The starting design is a 125-residue nanobody set against thymidylate synthase from Bacillales. Its CDR3 lies across the target's strands, while CDR2 meets an adjoining loop. All structures are computed, and whether a change strengthens, weakens or preserves binding is likewise calculated rather than measured.

Target sequence: MNIVFVLTSTGQELLEMESLDVAGLLAAVKGENVTFPFGSYKYDFHTLDHYLENEVYRQELVIYLKEE

Starting nanobody, numbered sequentially like the target: QVQLVESGGGVVQTGDSLMLSCTVSGHTSDIRVMGWFRQTPRKQREFVAAINTGNGVTIYGNSVKGRFTVSRDNAKNMVYLRMNSLKPEDTAVYFCAVKLNLRGLWRRSEYYNYWGQGTQVTVSS

Modelled complex:
Amino acid sequence: MNIVFVLTSTGQELLEMESLDVAGLLAAVKGENVTFPFGSYKYDFHTLDHYLENEVYRQELVIYLKEE
Amino acid sequence: QVQLVESGGGVVQTGDSLMLSCTVSGHTSDIRVMGWFRQTPRKQREFVAAINTGNGVTIYGNSVKGRFTVSRDNAKNMVYLRMNSLKPEDTAVYFCAVKLNLRGLWRRSEYYNYWGQGTQVTVSS
């Protein structure tokens, strides 16, 4: 599943990745911090978003993060 | 209720520059993102560019990055798309659109709340 980390306050995309273990990822991000080389953030909430690509529904998980 | 009207489209040659404008009117206080999309008859609507109304952060579609610039004039409730180094592949109907919240990725047209009618840009080889 496509995963996109987004800053809640601005809507800016921070990182995009693929995950084969969405449940494990969600458990991990709800821990203490979500850390990248460019900064550390706190989990806020997530949404399962659907969009159309060539008339086919696709999914993406959007993980919203707030600054520490 | 928000209304959007695009202008500035036309016929140009490869390598030319063109600037599109979008006038936004009505209830504009809740607008968080202003974006540009384009549509050709044979393809689904393609994301071009978007700008956050609060902090001015921009994003661009991969096919236009480095050639196009999105900007806004908050006082006039306008958004602009400056298109440089135009190619025949940029030929499309260009739409402006607005989002009333920051949820949903800016490149996903399904999450934009109001749309303009579009302006044609044609780039001759």

The binder's Asn52, Val57, Leu102 and Trp106 meet the target loop from Thr10 to Gln12. Binder residues Arg103 to Leu105 and Arg107 rest on the neighbouring surface, and Arg108, Glu110, Tyr111 and the framework's Gln44 engage the target around Asp49 to Asn54. Each step modifies the current lead, the best design so far, and is compared with it.

The first step, L102S, gives much lower predicted affinity than the starting design. Leucine packs against the target's Thr10, whereas the small, polar serine finds no lasting partner. The binder's Asn52 and Gln44 also lose their hydrogen bonds to the target backbone, suggesting that leucine helps seat the wider interface.

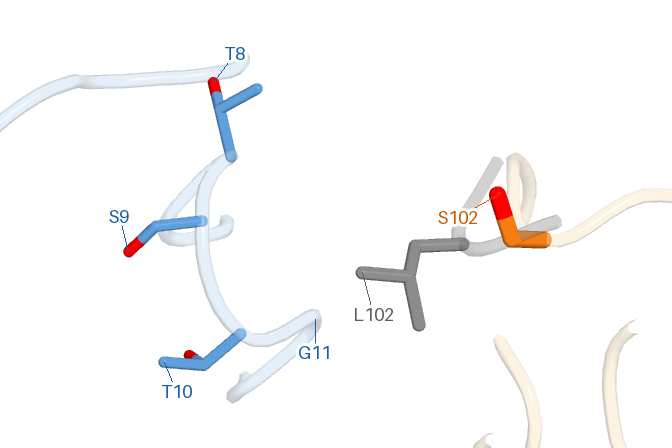
L102S beside target residues Thr8 to Gly11, with the old side chain gray, the new one orange and the target's residues blue. Only one of the repeated predictions is pictured each time, with dashes for its possible hydrogen bonds; the text goes by what most predictions agree on, which may be fewer bonds.

R107E probably impairs binding severely. Arginine forms salt bridges with the target's Glu13 and Glu16, and the variant has no reliable docked arrangement. A negative charge facing two carboxylates is a likely cause.

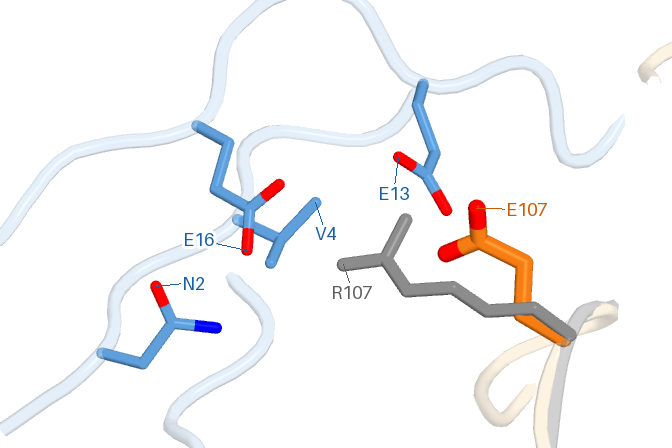
R107E, laid onto the earlier design's pose, near target Val4, Glu13 and Glu16.

The next step combines R103Y and R108N, and the predicted outcome is a steep decline. Arg103 lies against the target's Phe45, while Arg108 rests on the target's Tyr51 and pairs with its Glu60. Asparagine lacks the reach and charge for that pairing, but the variant cannot be placed with confidence, and neither replacement can be blamed alone.

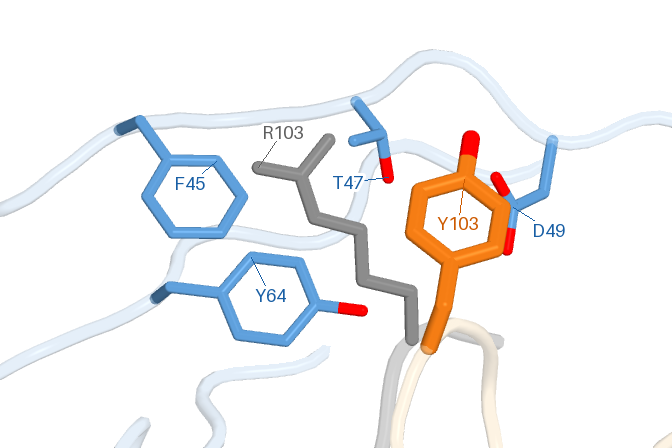
R103Y near target Phe45, Asp49 and Tyr64.

Introducing L102Y, R107K and R108M is expected to lower binding sharply. The original residues supply packing on the target's Thr10 and salt bridges to its Glu13, Glu16 and Glu60. Lysine keeps a positive charge and methionine does not, but no dependable pose emerges to show which replacement matters.

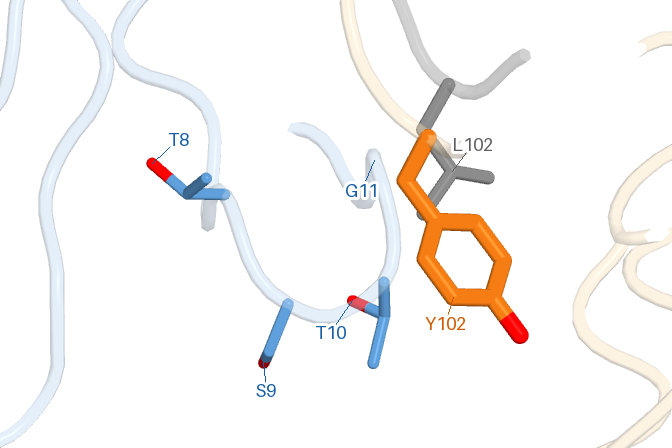
L102Y beside target Thr8 to Gly11.

For W106F, the modelled result against the current lead is a gain. Tryptophan packs on the target's Gly11 and hydrogen-bonds to its backbone; phenylalanine keeps only the packing, and the binder's Val57 leaves the target's Gln12. The smaller ring may fit the loop more easily, although the contacts alone do not explain the gain. W106F is carried forward.

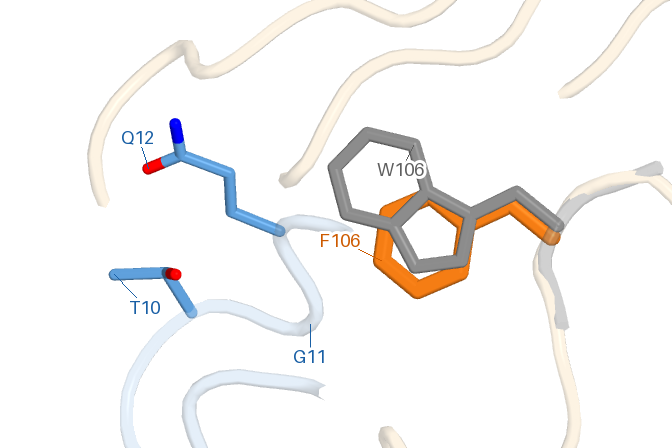
W106F beside target Thr10, Gly11 and Gln12.

With L102M and G104L, the current lead is predicted to remain much the better binder. Methionine loses the contact with the target's Thr10. Leu104 packs on the target's Asp49 but gives up glycine's backbone hydrogen bond to target Tyr64. The binder's Glu110 and Tyr111 also lose their bonds to the target backbone, perhaps because the added bulk shifts CDR3.

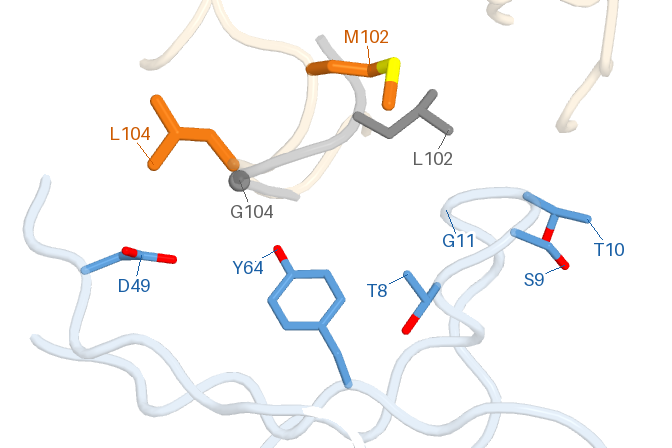
L102M and G104L with target Thr10, Asp49 and Tyr64.

The variant carrying E110Q and Y111F has higher computed affinity than the current lead. Gln110 still packs on the target's Tyr51, but its hydrogen bond goes to the backbone of target His50 instead of Leu52. Phe111 keeps tyrosine's packing on the target's Asp49 and loses its bond to His50. Removing a negative charge may suit this acidic surface, though neither replacement is tested alone. Both are retained.

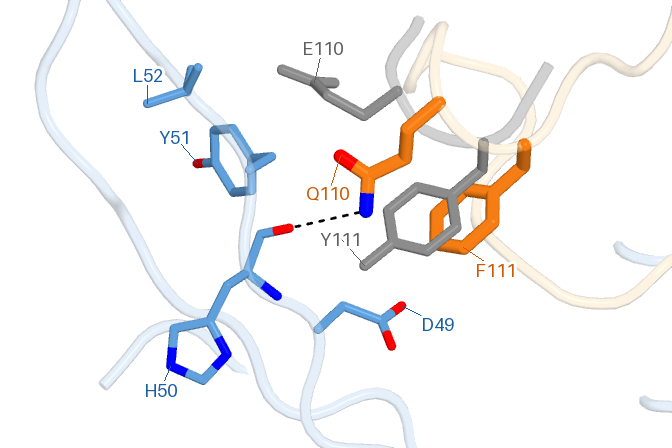
E110Q and Y111F along target Asp49 to Leu52.

Together, L102S and F106Y probably weaken binding. Tyrosine keeps the packing on the target's Gly11 and adds both packing and a backbone hydrogen bond at its Thr10. Serine again makes no stable contact, and the binder's Asn52 again loses its bond to Thr10. The new contacts apparently do not make up for the missing leucine.

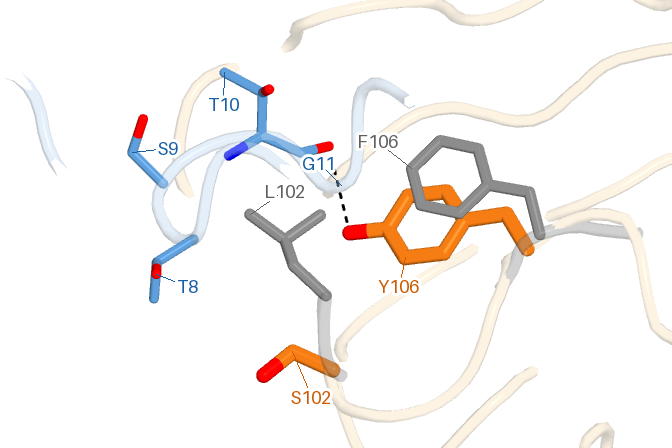
F106Y and L102S beside target Thr8 to Gly11.

The following step makes R103E and F111L, with a large predicted decline. Glu103 leaves the target's Phe45 and only grazes its Tyr64, while Leu111 loses the phenyl ring's contact with target Asp49. Both the lost packing and an extra negative charge near an acidic target could contribute.

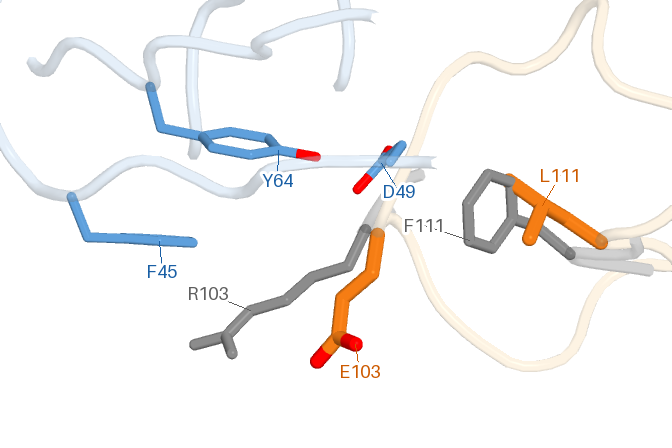
R103E and F111L with target Phe45, Asp49 and Tyr64.

Introducing G104F and R107Y should, by prediction, greatly reduce binding. Rings replace the glycine bonded to the target's Tyr64 and the arginine paired with its Glu13 and Glu16. No credible complex results, so crowding and lost charge both remain possible explanations.

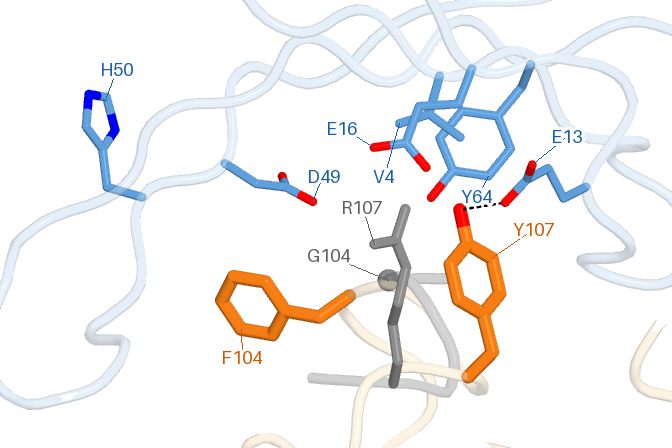
R107Y and G104F with target Glu13, Glu16, Asp49 and Tyr64.

For L102S, L105F and F106Y together, the computed outcome is a heavy loss, and the pose is uncertain. In the current lead, Leu105 nestles against the target's Val4, Glu13 and Val62. The other two replacements gave a smaller loss and a defined pose on this same lead, which suggests that phenylalanine fits poorly here, at least in their company.

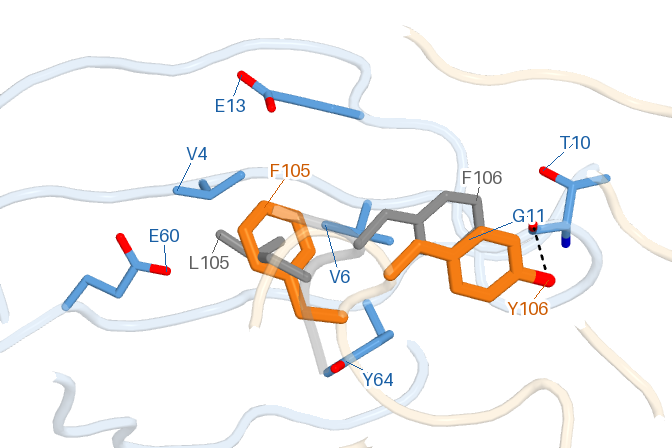
L105F and F106Y with target Val4, Val6, Gly11 and Glu13.

If I59L, L102Y and F106G are made, the current lead is expected to stay far ahead. Leu59 only brushes the target's Glu13, on which isoleucine packs. Tyr102 spreads across target Ser9 to Gly11, but Gly106 has no side chain to cover Gly11. More contact at one position evidently need not offset losses at others.

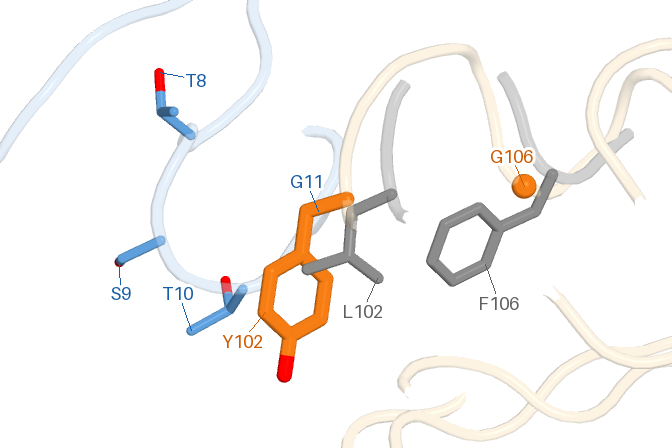
L102Y and F106G beside target Thr8 to Gly11.

The L102I and R103Y variant has lower predicted affinity than the current lead. Tyrosine preserves arginine's packing on the target's Phe45, but isoleucine leaves target Thr10 and scarcely reaches Thr8 and Tyr64. Leucine's shape may therefore matter as well as its hydrophobicity, although the charge lost with Arg103 could also count.

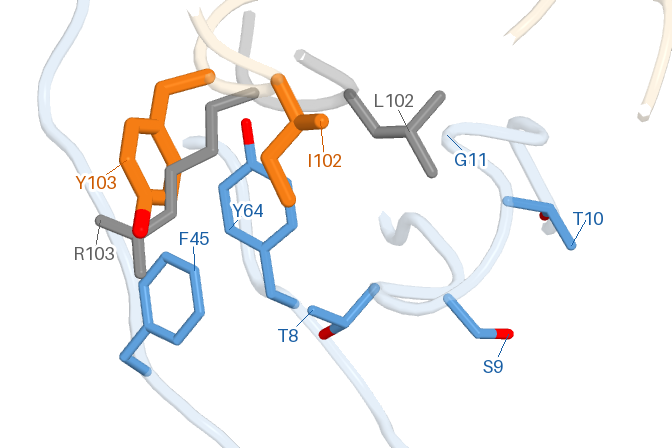
L102I and R103Y with target Thr8, Thr10, Phe45 and Tyr64.

R103Y, R107N and F111K together probably damage binding badly. Tyr103 packs on the target's Phe45 and Tyr64, and Lys111 turns packing on target Asp49 into a salt bridge. Asn107, however, makes no persistent contact. Losing arginine's bridges to the target's Glu13 and Glu16 plausibly outweighs these additions.

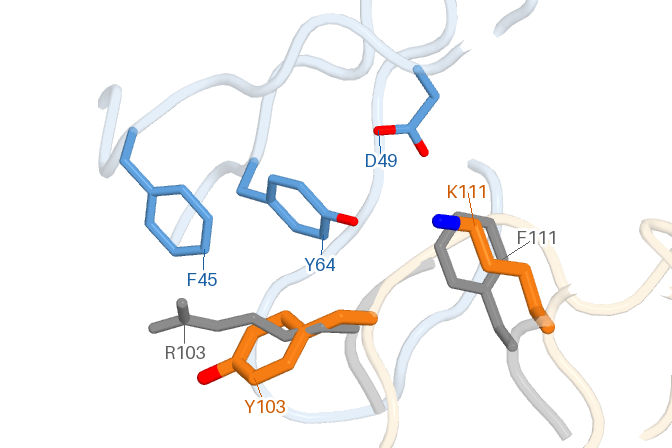
R103Y and F111K with target Phe45, Asp49 and Tyr64.

Another step pairs N52W with G104E, and the modelled outcome is a marked decline. The original residues hydrogen-bond to the target's Thr10 and Tyr64, respectively. Both replacements add bulk, and glutamate adds charge near the target's Asp49, but without a trustworthy pose the cause remains open.

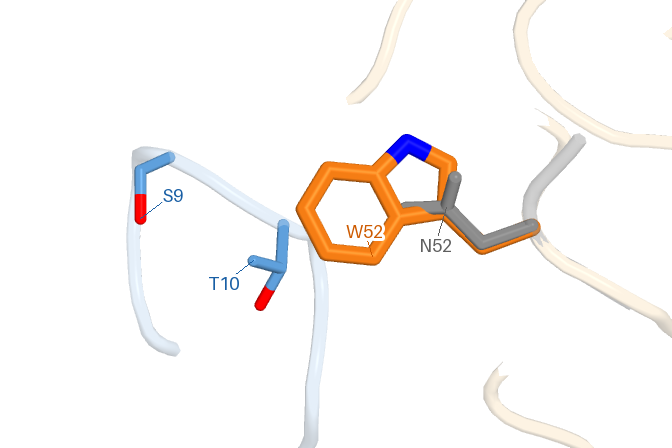
N52W, laid onto the earlier design's pose, beside target Ser9 and Thr10.

Introducing G54E, N55S and V57Y in CDR2 is predicted to raise binding. The binder's position 54 has no regular contact before or after, and its position 55 stays only lightly in touch with the target's Thr10. Tyr57 keeps valine's packing on target Gln12, extends it to Gly11 and hydrogen-bonds to the backbone of Glu13. These contacts suggest a role for tyrosine, but no variant isolates it. All three replacements are carried forward.

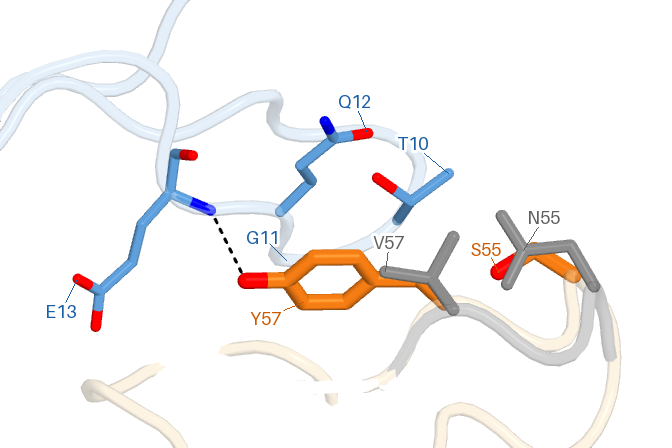
V57Y and N55S beside target Thr10 to Glu13.

For M34L, the predicted outcome against the current lead is essentially no change. Neither methionine nor leucine makes sustained contact with the target from this CDR1 position, consistent with a neutral exchange. The current lead keeps Met34.

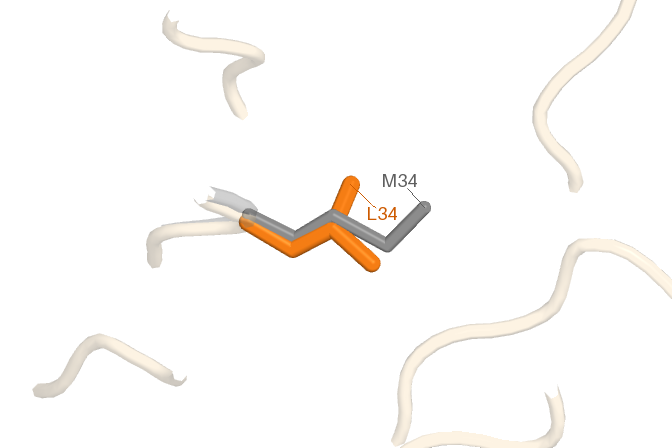
M34L, with no target residue close enough to be drawn.

The best design overall carries G54E, N55S, V57Y, W106F, E110Q and Y111F. It is predicted to bind far better than the starting design, and its interface is modelled with confidence.

Final sequence: QVQLVESGGGVVQTGDSLMLSCTVSGHTSDIRVMGWFRQTPRKQREFVAAINTESGYTIYGNSVKGRFTVSRDNAKNMVYLRMNSLKPEDTAVYFCAVKLNLRGLFRRSQFYNYWGQGTQVTVSS

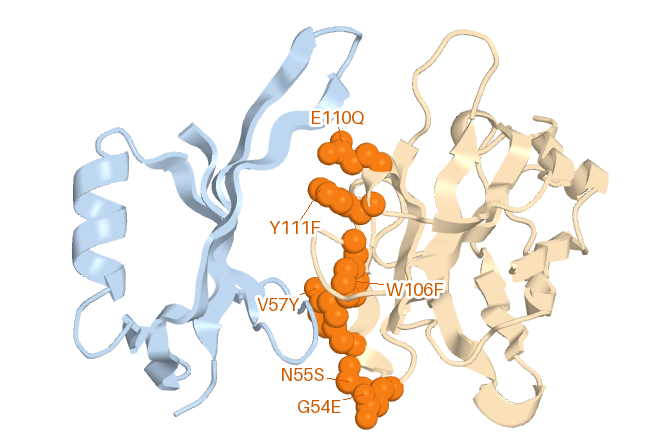
The final complex, with the target pale blue, the binder pale orange and the side chains that differ from the start as orange spheres.

The predictions favor a binder that meets this target's acidic residues with positive charge and covers its loop with well-fitted side chains. In CDR3, that means Arg107 against the target's Glu13 and Glu16, Leu102 on its Thr10 and Phe106 on its Gly11, the three preferences backed by single replacements. Combined replacements support, less directly, keeping Arg103 on the target's Phe45, a compact Gly104 by its Tyr64, Leu105 on its Val4 and Val62, and Arg108 paired with its Glu60.

At the margins, the favored design places neutral Gln110 and aromatic Phe111 along target Asp49 to Tyr51, and Tyr57 over the loop, while the binder's Asn52 and Gln44 hydrogen-bond to the target backbone. The modelling argues against new acidic side chains in CDR3, bulk at binder positions 104 and 105, and giving up Leu102 or Arg107, even when contacts are gained elsewhere.